A nanobody interface with a DUF4019 domain, examined by mutation

A lysine stands out on a target helix, its positive charge surrounded by mostly hydrophobic side chains. The site around it, formed by helices, strands and loops, belongs to a DUF4019 domain-containing protein from an unclassified Pseudoalteromonas, and the binder is a nanobody. All structures and binding outcomes here are computed predictions, not measurements.

Target sequence: MKKQCVLLVFMVFATFNLQANEEQTAATQWLALVDSGDYSLSWQHSGTFFKENVSQDLWVSKLGEVRNPLGDVKSRQQLNRKTFDSLPQLPKGEYVLLQFNTDFANRSESTETVTLKKSDQKWLVIGYFIQ

Starting nanobody: QVQLVESGGGLVQAGGSLRLSCAASGAIFFLHAMTWFRQAPGKEREFVAAVTLLSGTTTYLPSVKGRFTISRDNAKNTVYLQMSSLKPEDTAVYYCGGILATPSTKAEDYDYWGQGTQVTVSS

Residues are numbered sequentially along each chain, not by an antibody scheme. Mutations are always in the binder, and each mutant is compared with the baseline, the best design up to that point.

The first mutant changes D to G at position 111 in CDR3, where the aspartate lies against target L58 and forms a salt bridge with that lysine, K62. Following this mutation, the target is predicted to be bound far worse than by the baseline. No reliable bound arrangement emerges, possibly because glycine offers neither charge nor side-chain contact.

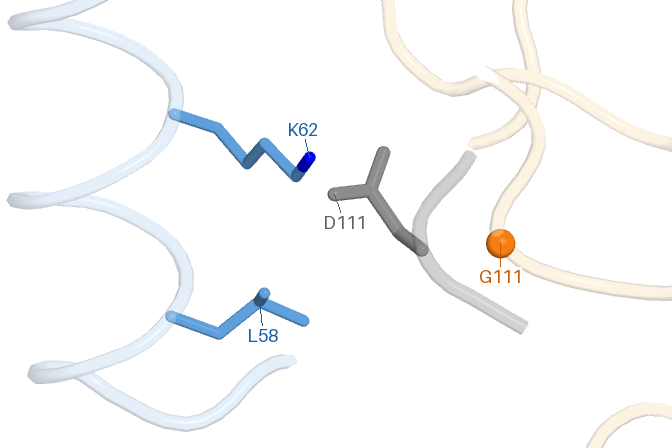
D to G at position 111 near L58 and K62, with the old side chain gray, the new one orange and target residues blue. Each close-up shows one of several predicted models, with close polar atoms joined by dashes; the text counts only contacts that most of the models share.

H to N at position 32 replaces a CDR1 histidine resting on target F129. The modelled interface is much less stable, and the binder cannot be placed with confidence. A small amide may be a poor substitute for a ring against phenylalanine.

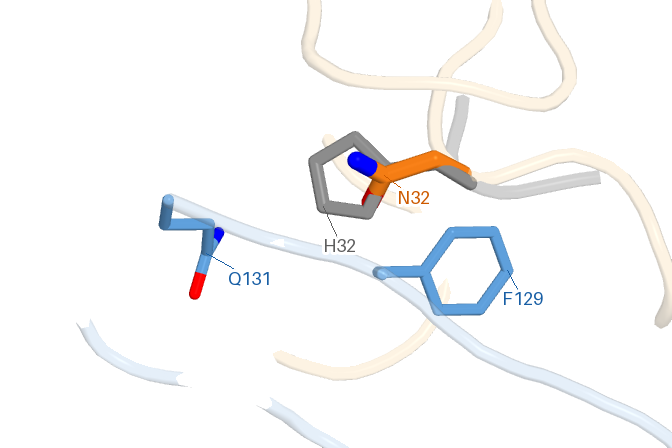
H to N at position 32, with target F129 and Q131.

T to S at position 102 alters a CDR3 residue that contacts target V66 and hydrogen bonds to the backbone of I130. In this mutant, the predicted interaction is roughly preserved. Serine keeps the V66 contact without the hydrogen bond, which therefore seems dispensable. The baseline retains threonine.

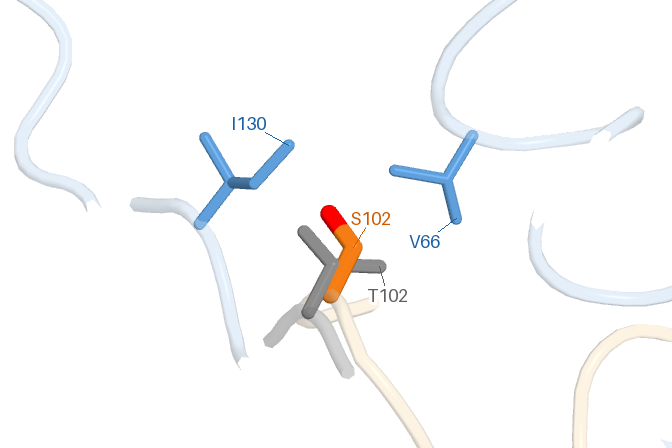
T to S at position 102, with target V66 and I130.

Next door, proline sits against target Q131. If we introduce P to S at position 103, we see tighter computed binding, and the mutation is carried forward. Serine only grazes target I130, so contacts do not explain the gain; releasing proline's backbone constraint may help the loop settle.

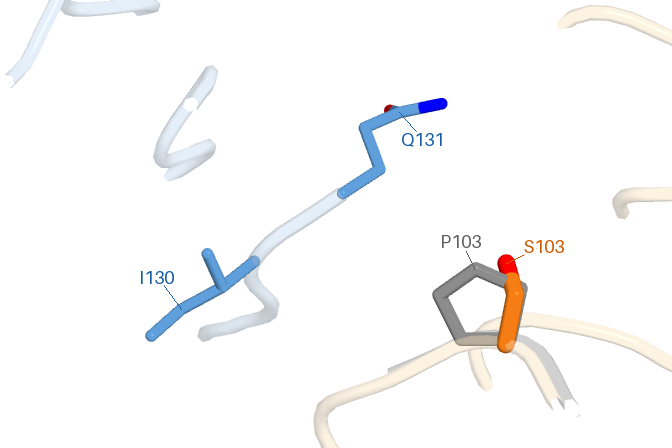
P to S at position 103, with target I130 and Q131.

D to Y at position 111 puts an aromatic ring in place of the aspartate that meets target L58 and K62. This form is predicted to grip the target far less tightly. Tyrosine still reaches L58, but the salt bridge disappears and binder D109 lies near the like-charged target E65. Bulk apparently cannot replace the charge.

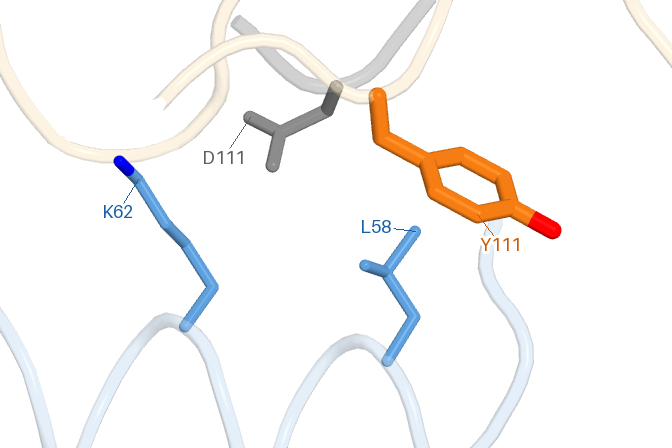
D to Y at position 111, with target L58 and K62.

A to L at position 101 enlarges a CDR3 residue whose only contact is a backbone-to-backbone hydrogen bond with target I130. The target is now expected to be bound better, and this mutant becomes the baseline. Leucine keeps the bond and nestles among target W59, K62, L63, V66 and Y128, probably filling a largely hydrophobic pocket that alanine leaves empty.

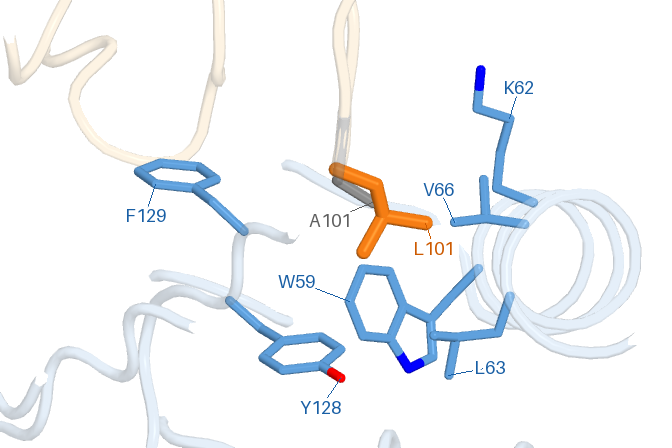
A to L at position 101, with target W59, K62, L63, V66 and Y128.

The next mutant pairs F to T at position 29 with Y to G at position 112. In CDR1, F29 contacts target F49, L90 and I126; in CDR3, Y112 contacts target L58 and hydrogen bonds to the N53 backbone. The resulting interface is predicted to be much less stable. Threonine touches target P88 instead, and glycine makes no lasting contact. Either loss could be responsible.

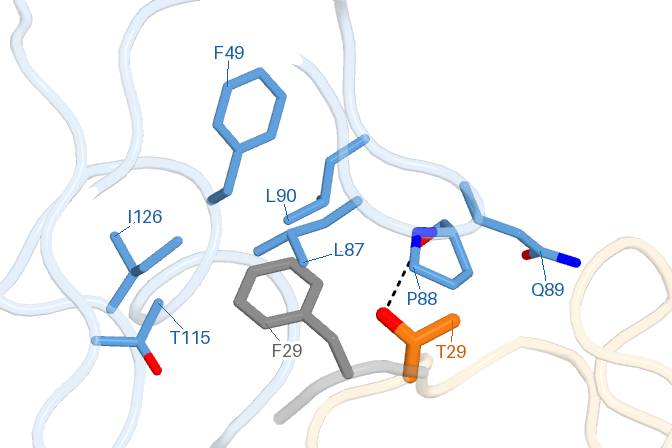
F to T at position 29, with target F49, P88, L90 and I126.

F to Y at position 30 adds a hydroxyl to a CDR1 ring lying on target F50, N53 and V54. The computed interaction stays about as strong. Tyrosine has the same partners, suggesting that the ring does the work, and the baseline keeps phenylalanine.

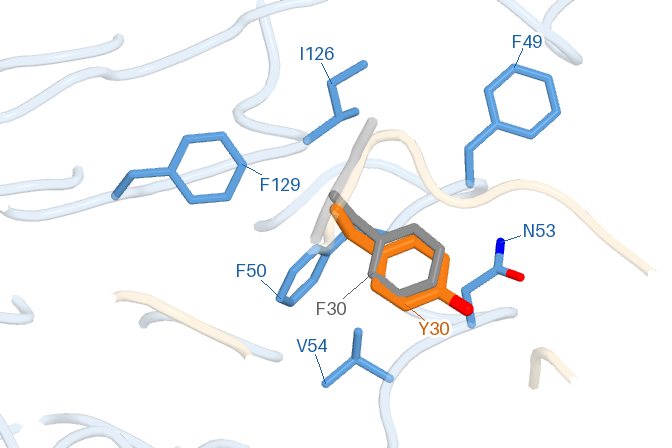
F to Y at position 30, with target F50, N53 and V54.

F to N at position 29 comes together with L to I at position 54. The phenylalanine contacts target F49, L90 and I126, while the CDR2 leucine contacts target L97 in this baseline. With both introduced, we see tighter predicted binding, and both are kept. Asparagine retains only F49, isoleucine reaches both L97 and F129, and binder V2 gains a backbone hydrogen bond to target N53. The branched isoleucine may fit the strands better, or the smaller residue 29 may let the binder seat differently; this mutant cannot separate the two.

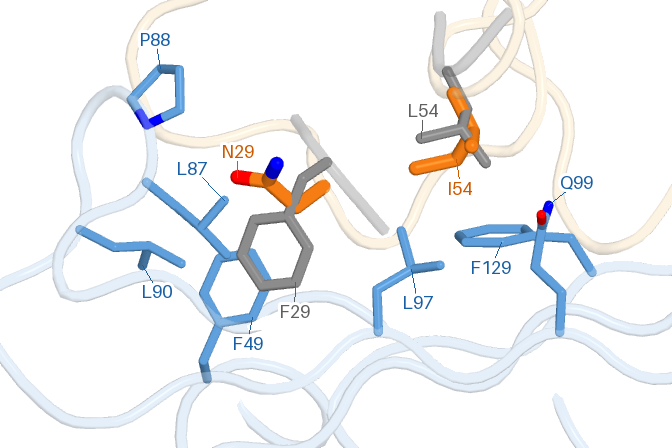
F to N at position 29 and L to I at position 54, with target F49, L90, L97 and F129.

N to F at position 29 and L to A at position 101 restore starting residues at the target F49 contact and in the W59 pocket. This form grips the target far less tightly in the model. Phenylalanine regains L90 and I126, but alanine keeps only its backbone bond. Binder N77 gains a hydrogen bond to target Q89, while the V2 bond is lost and binder D109 approaches target E65. The emptied pocket is a likely contributor.

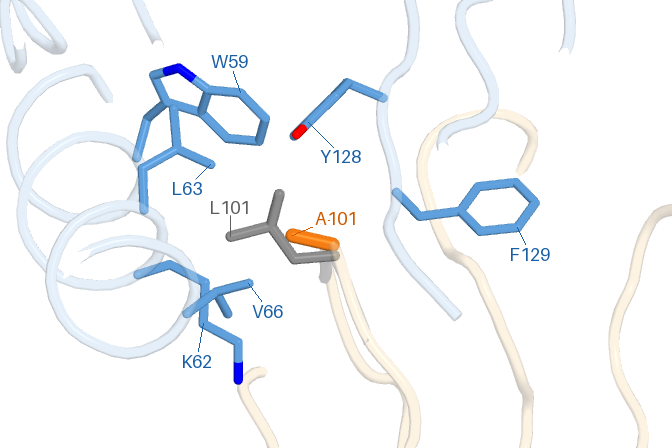
L to A at position 101, with target W59, K62, L63, V66 and Y128.

Another mutant combines I to V at position 54, which faces target L97 and F129, with L to F at position 101, in the pocket. Following these mutations, the target is predicted to be bound worse. Valine keeps both partners, whereas phenylalanine stays in the pocket but loses target V66, and the V2 bond disappears. The rigid ring may fit less well, although the shorter valine could also matter.

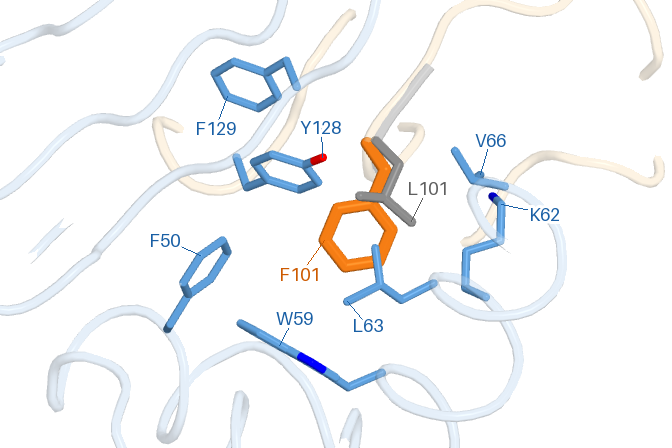
L to F at position 101, with target W59, K62, L63, V66 and Y128.

L to A at position 101 alone removes the side chain that contacts target W59, K62, L63, V66 and Y128. The computed interface is less stable. The I130 bond persists and binder N74 gains a backbone hydrogen bond to target Q89, but neither appears to compensate for the vacant pocket. The drop is smaller than when F29 is also restored, which suggests that asparagine suits position 29 better in this setting.

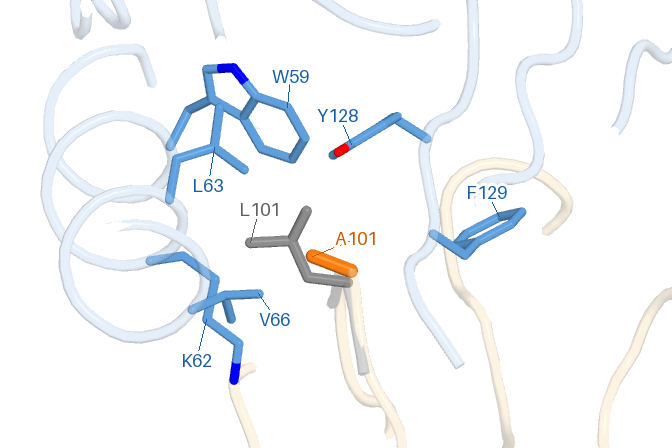
L to A at position 101, with target W59, L63, V66 and Y128.

F to Y at position 30 is now joined by L to F at position 100. Binder F30 contacts target F49, F50, N53 and V54, and L100 in CDR3 contacts target V54, L58 and K62. In this mutant, the predicted interaction is greatly weakened, with no dependable placement of the binder. Because tyrosine is tolerated on an earlier baseline, crowding at position 100 is the likelier cause, though it is not isolated.

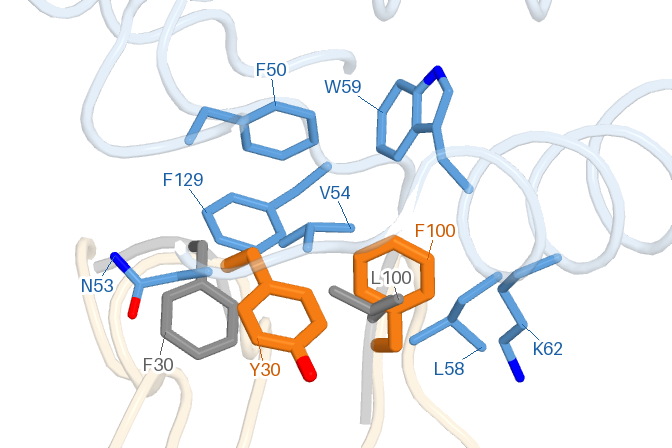
F to Y at position 30 and L to F at position 100, with target F50, N53, V54, L58 and K62.

L to N at position 31 changes a CDR1 residue that just brushes target F129, and D to N at position 111 neutralizes the partner of target K62. If we introduce both, we see looser modelled binding. The binder shifts: N31 hydrogen bonds to the backbone of target I126 and Y128 and touches G127, while N111 scarcely reaches L58 and K62. The new bonds may not offset the lost salt bridge, but the shift complicates attribution.

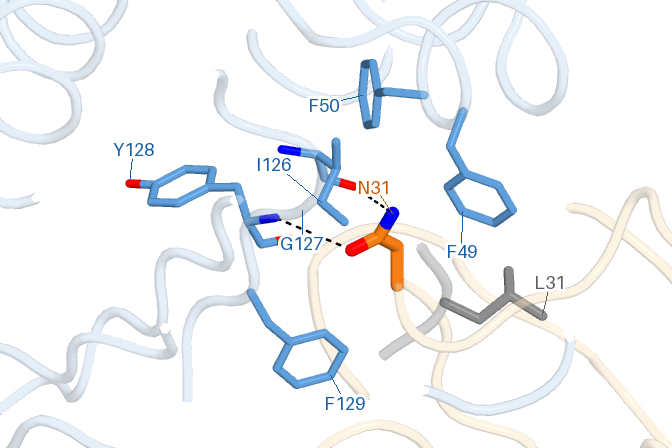
L to N at position 31, with target I126, G127, Y128 and F129.

L to M at position 101 and D to Y at position 111 replace the pocket leucine and the aspartate paired with target K62. This form is expected to grip the target far less tightly, and it yields no trustworthy complex. Tyrosine at 111 is strongly unfavorable by itself, so little can be inferred about methionine.

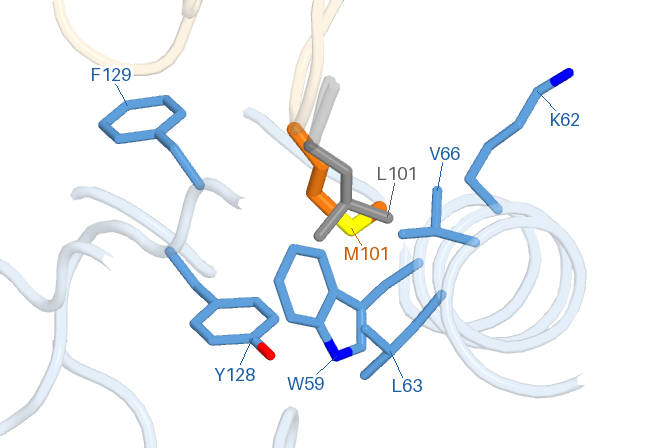
L to M at position 101, with target W59, K62, L63, V66 and Y128.

G to P at position 26 stiffens CDR1 at a point of faint contact with target Q89. Following this mutation, the target is predicted to be bound worse. Proline skims target N53 and Q89, binder V2 still touches N53 but loses its hydrogen bond, and binder A27 leaves target Q89 and L90. The loop may need a backbone shape that proline disallows.

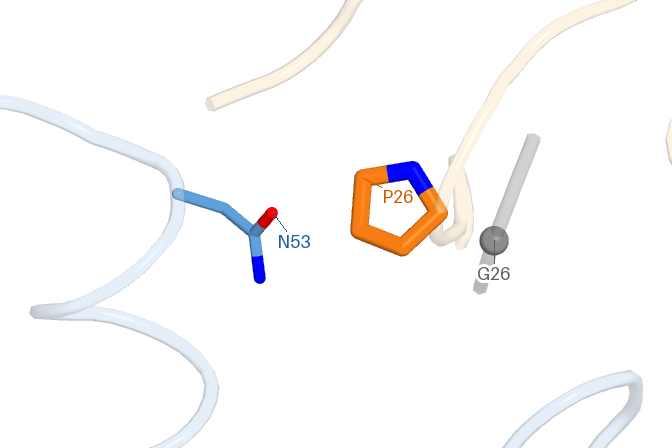
G to P at position 26, with target N53.

L to Q at position 100 puts a polar amide where leucine lies against target V54, L58 and K62. The modelled interface is much less stable, and the binding arrangement becomes uncertain. Glutamine probably covers this hydrophobic patch poorly.

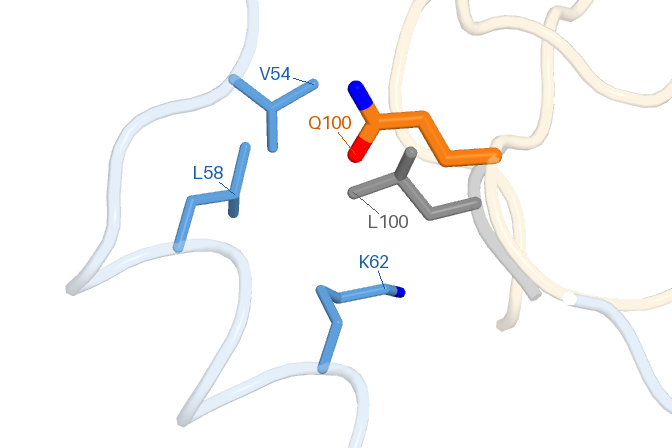
L to Q at position 100, with target V54, L58 and K62.

The best design overall carries F to N at position 29, L to I at position 54, A to L at position 101 and P to S at position 103. It is predicted to bind far better than the starting nanobody, with a confidently modelled interface.

Final nanobody: QVQLVESGGGLVQAGGSLRLSCAASGAINFLHAMTWFRQAPGKEREFVAAVTLISGTTTYLPSVKGRFTISRDNAKNTVYLQMSSLKPEDTAVYYCGGILLTSSTKAEDYDYWGQGTQVTVSS

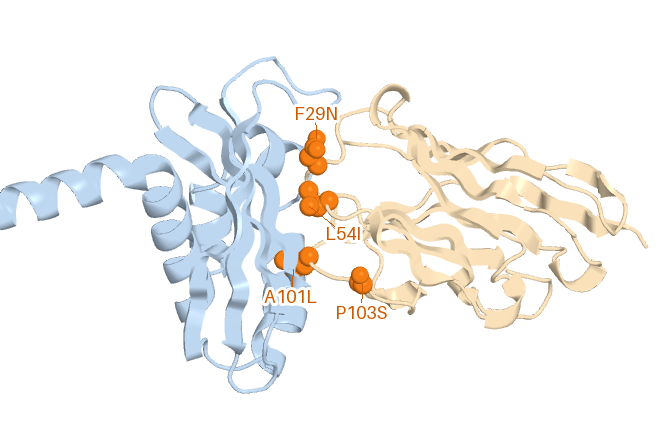
The final complex, with the target pale blue, the binder pale orange and side chains that differ from the start as orange spheres.

The predictions favor an interface centered on CDR3. Binder position 101 benefits from leucine in the pocket formed by target W59, K62, L63, V66 and Y128, with its backbone bonded to I130. Position 100 suits leucine against target V54 and L58, and position 111 suits aspartate opposite K62. Serine is preferred to proline at 103, and either threonine or serine serves at 102. In CDR1, the predictions favor an aromatic ring at 30 over target F50 and V54, histidine at 32 against F129, and glycine at 26. Asparagine at 29 and isoleucine at 54 are favored as a pair.

The changes to avoid, on these predictions, are removing the charge at 111, shrinking 101 to alanine, and placing glutamine at 100, asparagine at 32 or proline at 26. Phenylalanine at 100 or 101 and glycine at 112 are also suspect, although each is seen only alongside another mutation.